# Mutating a minibinder against an Amycolatopsis OmpR/PhoB-type domain-containing protein

The target, possibly one domain of the full protein: MLFQVLGPLEARTPAGSELAIRPGKPTTVMTALLLDRGKWVSVDKLIDVTWDGGPPPASAWGNLKSYICGLRTALSPVENRVRITSRQGAYRIVVDRGEVDVDVVEQDSAQARAALRSGAPQRASELLTHGLNLWRGTPFEGMRSSAAHTEITRLERLRTRMREDLAESWRVLGRHLDALAQLYGLLDEDPLREHIWARLLLVLNETGQRGEALAAYRRARGIIVRELGVEPGAVLSGAHRAVLRGESTLDGVPQFC

The starting 63-residue minibinder: SEEERRRQRERFLALAREAARTGDEAVFQQARAVFEEMIRQGNVEPSAGRPFLEAWDAVERKR

A model of the two together, with the target as the first chain:
């Protein structure tokens, strides 16, 4: 079973078939349980999340029990075990680590970083491609709690780091066009990322495009001074100096950590 | 010629968006070829990055 929360909630059998989970409040309840997977979630918390922290209907407790019943029924044909357990005033979803796309992506990222450290960039690129393809939209879509917002922010930062690692993997592999495309995409999202500008300069310099690297520096500096009122920091300034001197990119910019 | 550079950027965007919609590898390879030429000519802006990545993602999902 794969529960997918890196976008709209979906659940897939090992054979790849999608389970029919009712849209609306049942989906919100399942998503909330998956956010706290393996932990007891109180009825009060589930009611608060299901009705967006507003006043719940008088029937909220009965409605929640009905949603849990429907979710148990939707999961029943695939499993011989009870996935959603209950105790007085709380529910919990029981999953294994390989069963939630968030946990799979975190494992892919960790293994890819280890592969890069051990000089296996092809393996790293494969893990990162697999993990990045698990994103289908905003994680935990529809959830508005502060806990969900914190987790969404963490996961979007993870996605960004995975794209950075993919660009580095491709740079080491000599796939400079693919690396540049990732770096340009990251700068389109946030042009204040000085370490991404620095990597872009170095890839352009490595491919003999020194003029383009110097133009990219001027653009980066212009944005940073305008938006932050400061000059570029040491990493971007160091990359600029390396391009000016015609130095090796390996000597002028910090390596992937 | 600024007109030629603008036309090249527009051609790239059209190909990348089509590849993103369809996952068609042949269309993606055309977008990629134009992107490479844009790099050689200093005609790439950060705004080209996201269309390229969306096209790449669509093609990879079909594999």
């Amino acid at each position: 079973m794969l529960f997918q929360v890196l976008g709209p909630l979906e659940a897939r059998t090992p054979a790849g078939s999608e389970l029919a989970i009712r849209p609306g409040k049942p989906t919100t309840v399942m998503t909330a349980l998956l956010l706290d997977r393996g932990k007891w979630v109180s009825v009060d918390k589930l009611i608060d999340v299901t009705w967006d922290g507003g006043p719940p209907p008088a029937s909220a407790w009965g409605n929640l029990k009905s949603y849990i019943c429907g979710l148990r029924t939707a999961l029943s044909p695939v499993e011989n075990r009870v996935r959603i357990t209950s105790r007085q005033g709380a529910y919990r979803i029981v999953v294994d680590r390989g069963e939630v796309d968030v946990d799979v992506v975190e494992q892919d990222s960790a293994q890819a970083r280890a592969a890069l450290r051990s000089g296996a960039p092809q393996r790293a690129s494969e893990l990162l491609t697999h993990g990045l393809n698990l994103w289908r939209g905003t994680p935990f879509e529809g959830m508005r709690s502060s806990a969900a917002h914190t987790e969404i922010t963490r996961l979007e930062r993870l996605r960004t780091r995975m794209r950075e690692d993919l660009a580095e993997s491709w740079r080491v592999l000599g796939r400079h066009l693919d690396a540049l495309a990732q770096l340009y995409g990251l700068l389109d999202e946030d042009p204040l990322r000085e370490h991404i500008w620095a990597r872009l300069l170095l890839v352009l310099n490595e491919t003999g495009q020194r003029g383009e690297a110097l133009a990219a520096y001027r653009r980066a500096r212009g944005i940073i001074v305008r938006e932050l009122g400061v000059e570029p920091g040491a990493v971007l300034s160091g990359a600029h100096r390396a391009v000016l001197r015609g130095e090796s990119t390996l000597d002028g910019v910090p390596q992937f950590c | 010629s600024e007109e030629e550079r603008r036309r090249q950027r527009e051609r790239f965007l059209a190909l990348a968006r089509e590849a993103a919609r369809t996952g068609d590898e042949a269309v993606f390879q055309q977008a990629r070829a134009v992107f490479e030429e844009m790099i050689r000519q200093g005609n790439v802006e950060p705004s080209a990055g996201r269309p390229f990545l969306e096209a790449w993602d669509a093609v990879e999902r079909k594999r």

The site is largely helical. From the binder's second helix, F35 rests on target L177 and A181, and R32 forms a salt bridge with target D178. The third helix sets P46, F52, L53 and W56 against a surface that includes target W170, A181, Q182 and L187. Throughout, residues numbered above 63 belong to the target, and the rest to the binder.

All structures and outcomes here are computed predictions of binding, not measurements. Each design is compared with the current lead, initially the starting sequence.

## 1. L53→F

With L53→F, the design ranks far lower. Leucine on the third helix lies against target Q182 and G185, whereas the phenylalanine variant cannot be placed reliably. The rigid ring may be too bulky for this spot.

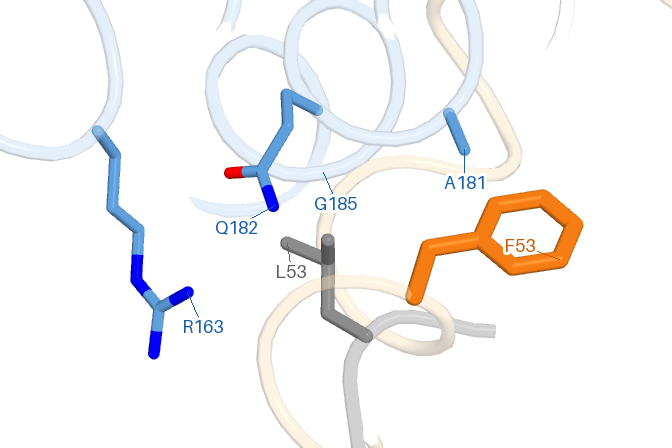
L53→F overlaid on the earlier pose, with the old side chain gray, the new one orange, and target R163, A181, Q182 and G185 blue. Here and below, any dashes link polar atoms that lie close in one sampled model; the text counts only contacts that most of the models share.

## 2. L53→A

L53→A leaves the ranking about level, and leucine stays. Alanine loses the contacts with Q182 and G185 and finds no lasting replacement, suggesting that they contribute little here.

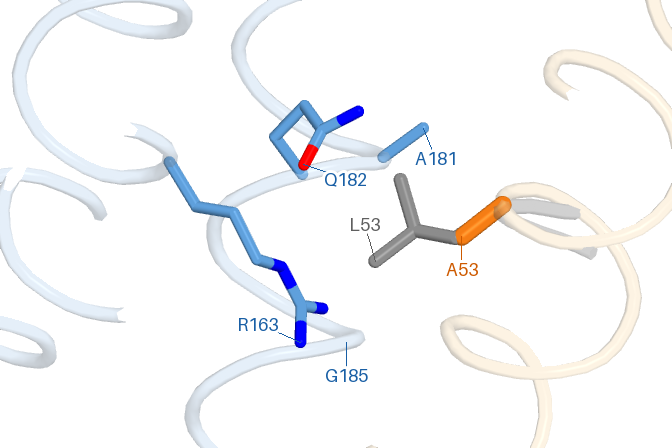
L53→A beside target R163, A181, Q182 and G185.

## 3. I39→S

The predicted effect of I39→S is strongly positive, making this the current lead. Isoleucine on the second helix leans on target L180; serine instead hydrogen-bonds to Q209 in a target loop, partly through the backbone. Binder F35 gains Y184 and L53 trades G185 for A181, while R40 loses its bond to Q209 and W56 leaves T129. The benefit may owe as much to this resettling as to the hydroxyl itself.

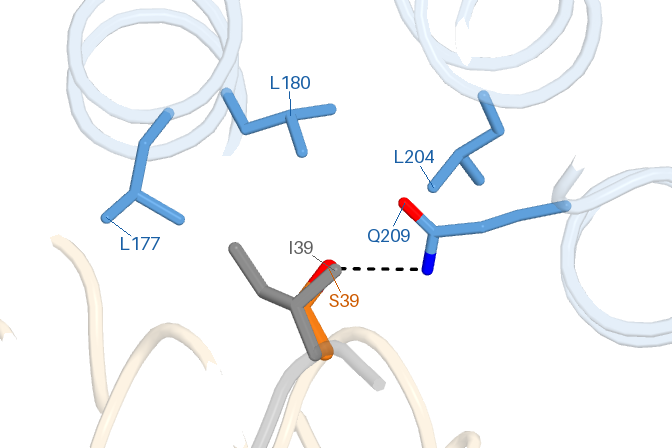
I39→S among target L177, L180, L204 and Q209.

## 4. R32→K

R32→K ranks much lower and is dropped. Arginine lies along target L177 and pairs with D178, but lysine yields no dependable binding arrangement. Both are positively charged, so this particular lead may rely on arginine's reach or broader hydrogen-bonding group.

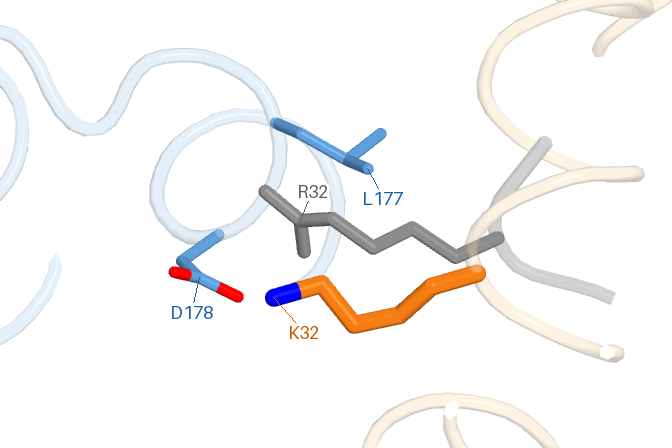
R32→K with target L177 and D178.

## 5. P46→L

P46→L ranks higher and is carried forward. At the start of the third helix, proline touches target L187 and D188. Leucine reaches Y184 and W197, whose aromatic rings plausibly suit a longer hydrophobic side chain. Binder R50 also gains packing and a backbone hydrogen bond with D188, while L53 shifts from A181 to R163.

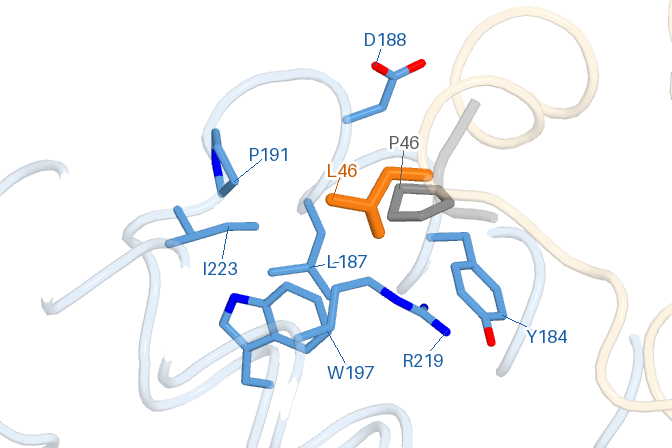
P46→L near target Y184, L187, D188 and W197.

## 6. G49→R

For G49→R, the predicted effect is strongly negative, so glycine remains. From the third helix it only grazes target A181, Y184, G185 and D188, and the arginine variant has no trustworthy placement. Glycine's lack of a side chain probably lets the two helices approach closely.

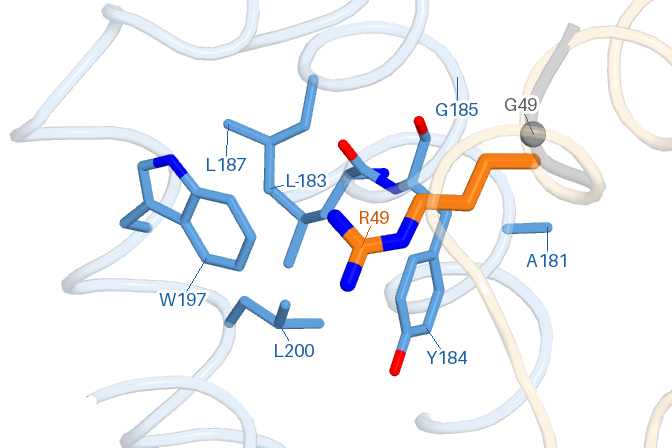
G49→R superimposed on the earlier pose, near target A181, Y184, G185 and W197.

## 7. F52→Y

F52→Y has a positive predicted effect and joins the current lead. Phenylalanine contacts target A181. Tyrosine keeps that contact, extends to L177 and D178, and hydrogen-bonds to D178. A ring tipped with a hydroxyl seems well matched to a hydrophobic patch with an acidic edge. Elsewhere, binder L46 adds L187 and D188 and L53 adds W170, while R32 lets go of L177 and R50 of D188.

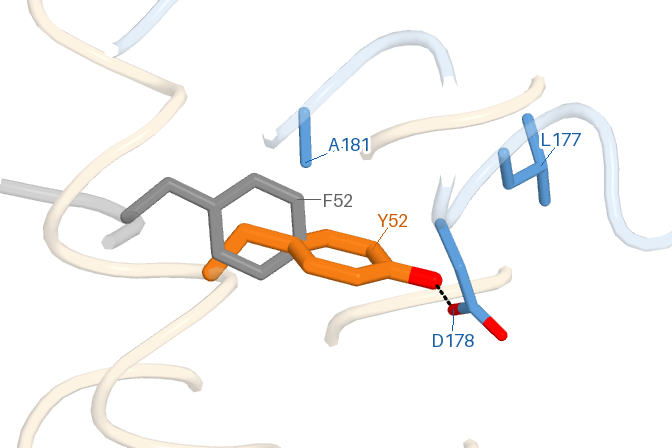
F52→Y with target L177, D178 and A181.

## 8. L53→I

The predicted effect of L53→I is neutral, and the current lead stands. Both isomers meet target W170, A181 and Q182, so the surface appears to accept either branching pattern. Binder R32 regains L177 without evident benefit.

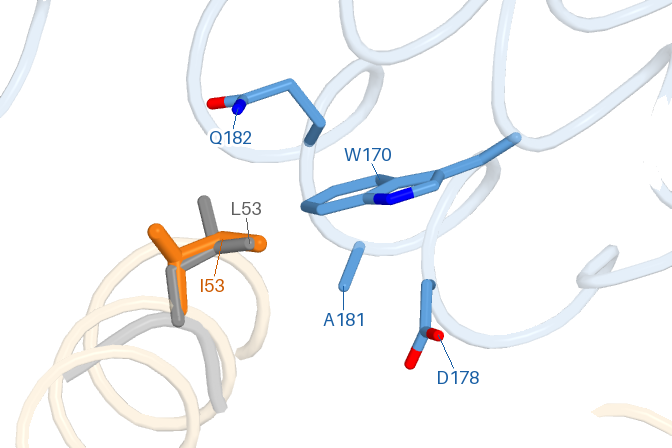
L53→I beside target W170, D178, A181 and Q182.

## 9. S39→I

S39→I, which restores the starting residue, ranks about the same, and serine is retained. Packing against target Q209 replaces the hydrogen bond to it, and binder R32 again reaches L177. Serine's earlier advantage evidently depends on context: with L46 and Y52 present, the interface may no longer need it.

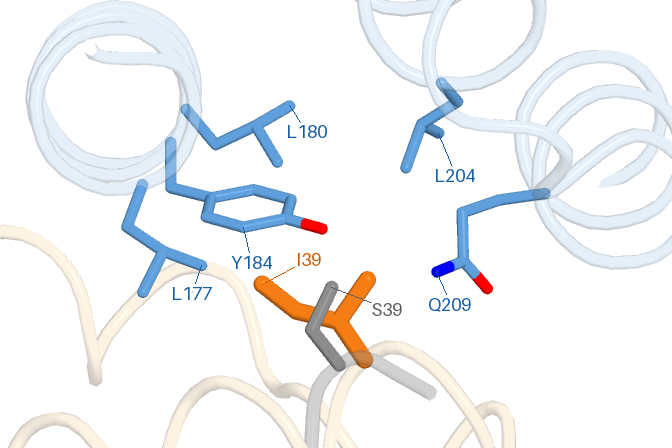
S39→I among target L177, L180, Y184, L204 and Q209.

## 10. G49→F

G49→F sends the design far down the ranking. Where glycine skims target A181, Y184 and G185, phenylalanine leaves the complex without a reliable structure. As with arginine, lack of room is the likely cause, and glycine stays.

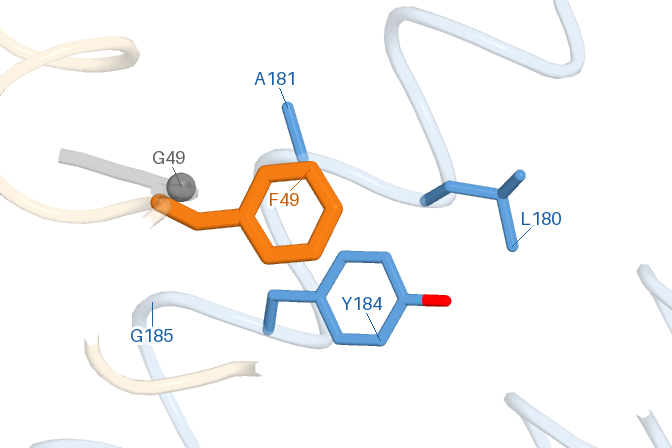
G49→F overlaid on the earlier pose, with target L180, A181, Y184 and G185.

## 11. G49→H

G49→H also ranks far below the current lead. Histidine does press against A181 and Y184, which glycine only brushes, but binder F35 loses both and V44 loses Y184. A new salt bridge from R50 to D188 and hydrogen bonds from R61 to the backbone of N133 and W135 do not compensate. The ring seems to displace more valuable packing than it supplies.

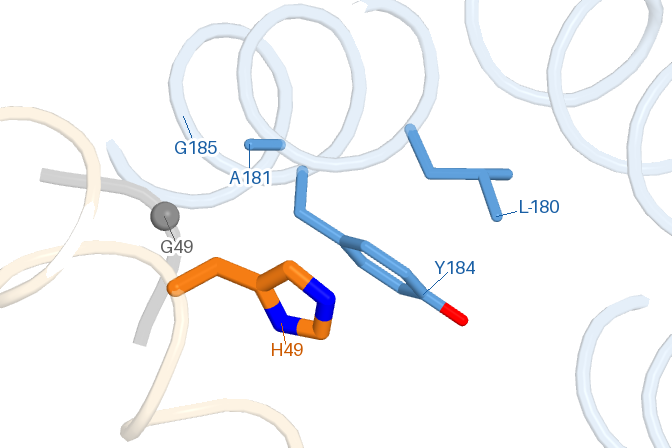
G49→H beside target L180, A181, Y184 and G185.

## 12. R32→L

The predicted effect of R32→L is negative, so arginine is kept. Both side chains make only glancing contact with target L177 and D178, and the contacts do not explain the drop.

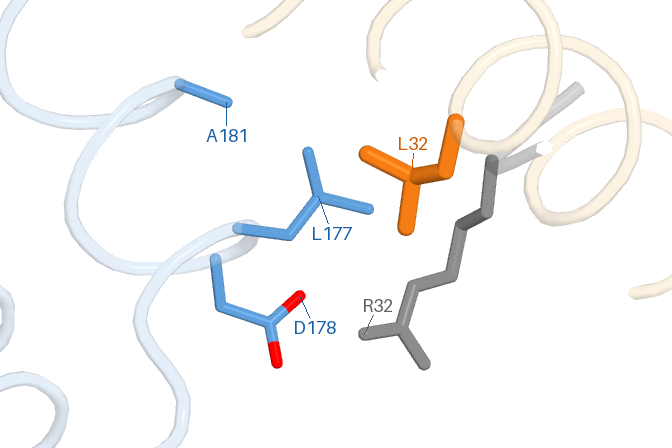
R32→L near target L177, D178 and A181.

## 13. R61→K

R61→K makes no appreciable difference to the ranking and is not adopted. Near the binder's C-terminus, either residue scarcely reaches target N133, consistent with a peripheral position.

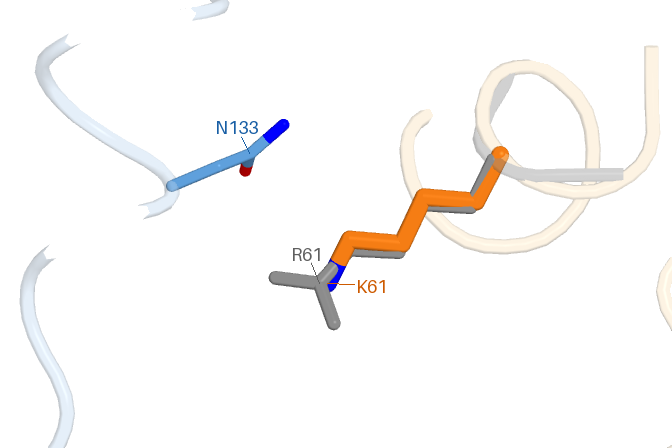
R61→K next to target N133.

## 14. W56→L

With W56→L, the design ranks roughly level with the current lead, which is unchanged. Tryptophan covers target T129 and W170; leucine keeps W170 and exchanges T129 for D178. Binder E60 gains a salt bridge with R175 and R32 settles on L177, possibly offsetting the loss of the large ring.

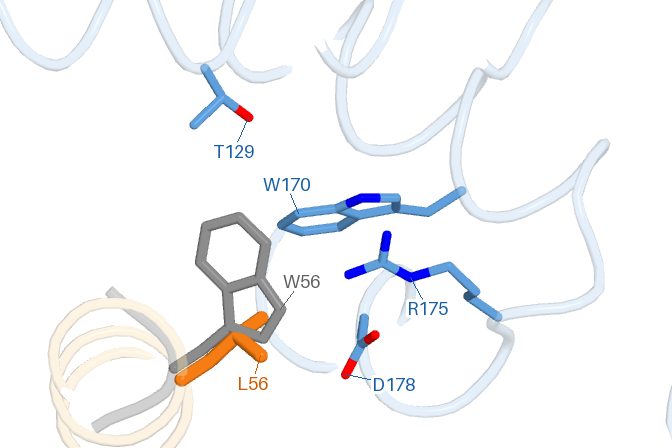
W56→L with target T129, W170, R175 and D178.

## 15. R32→K

On the current lead, R32→K has a neutral predicted effect and is not carried forward. Arginine now sits at the fringe of L177 and D178, while lysine contacts the first and forms a salt bridge with the second. The contrast with design 4 may arise because binder Y52 now engages both residues.

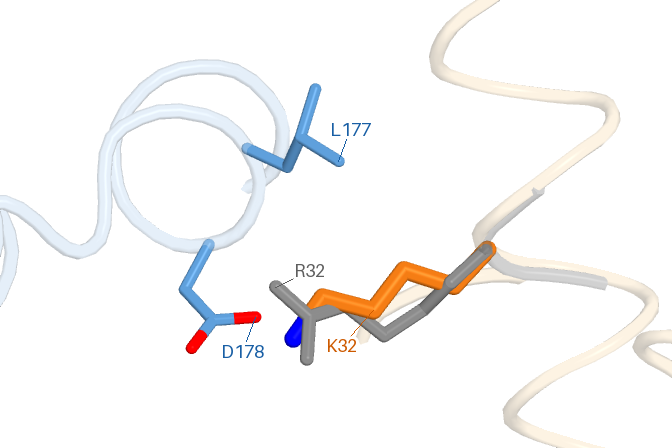
R32→K beside target L177 and D178.

## 16. R32→Y

R32→Y ranks about even, leaving arginine in place. Tyrosine makes fuller contact with target L177 than arginine does, but binder Y52 loses its own contact there. The two changes may cancel.

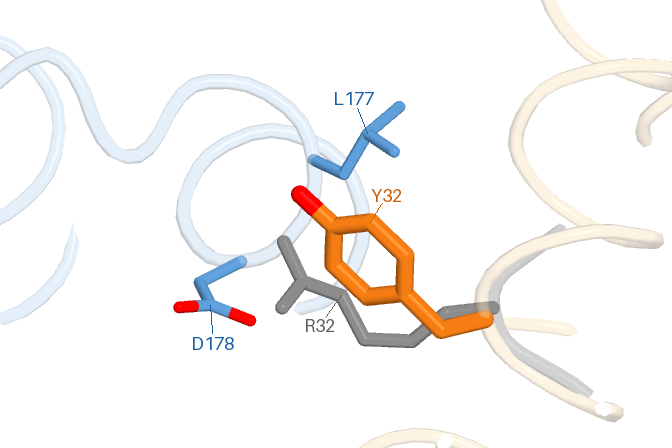
R32→Y with target L177 and D178.

## 17. S47→A

After S47→A the ranking is essentially unchanged, and serine remains. Either residue, early in the third helix, has only marginal contact with target D188, so the hydroxyl appears to add little.

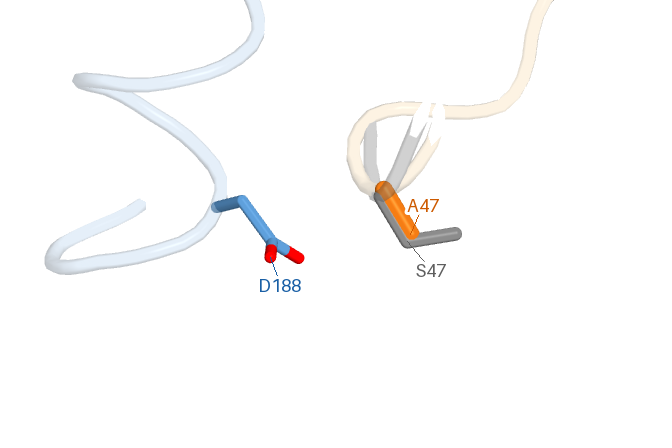
S47→A next to target D188.

## What the target wants from a binder

The best overall is design 7, which combines I39→S, P46→L and F52→Y. It ranks far higher than the start, and its interface is predicted with confidence.

Its sequence: SEEERRRQRERFLALAREAARTGDEAVFQQARAVFEEMSRQGNVELSAGRPYLEAWDAVERKR

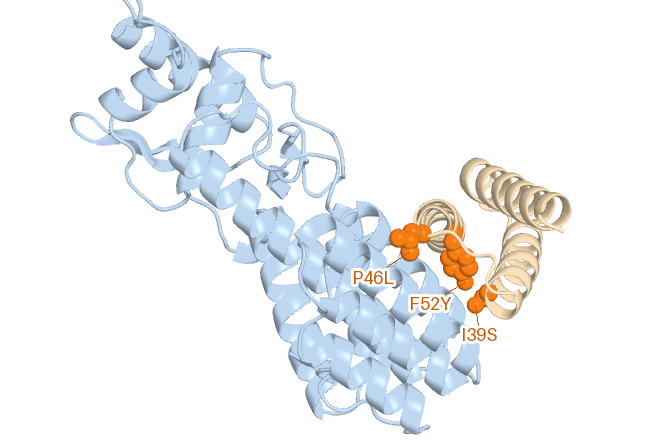
The final complex, with the target pale blue, the binder pale orange, and the side chains that differ from the start as orange spheres.

The predictions favor hydrophobic packing along the target's helical surface from L177 to D188. Binder F35 spans L177, A181 and Y184, flanked by E36 on L177 and V44 on Y184, though none of these is tested by mutation. Position 46 prefers leucine to proline, reaching Y184, L187, D188, W197 and R219. Position 52 prefers tyrosine to phenylalanine, combining ring packing with a hydrogen bond to D178.

Near target W170, leucine or isoleucine serves at binder position 53, and tryptophan or leucine at 56. Even alanine at 53 is tolerated in the starting design. Serine at 39, bonded to Q209, and arginine at 32 matter greatly in early leads but less once L46 and Y52 are present. At that stage position 32 accepts lysine or tyrosine, although leucine ranks lower.

What the predictions most consistently disfavor is bulk facing target A181 and G185. Phenylalanine at 53 ranks far lower, as do arginine, phenylalanine and histidine at 49, where glycine is the favored residue among those tried.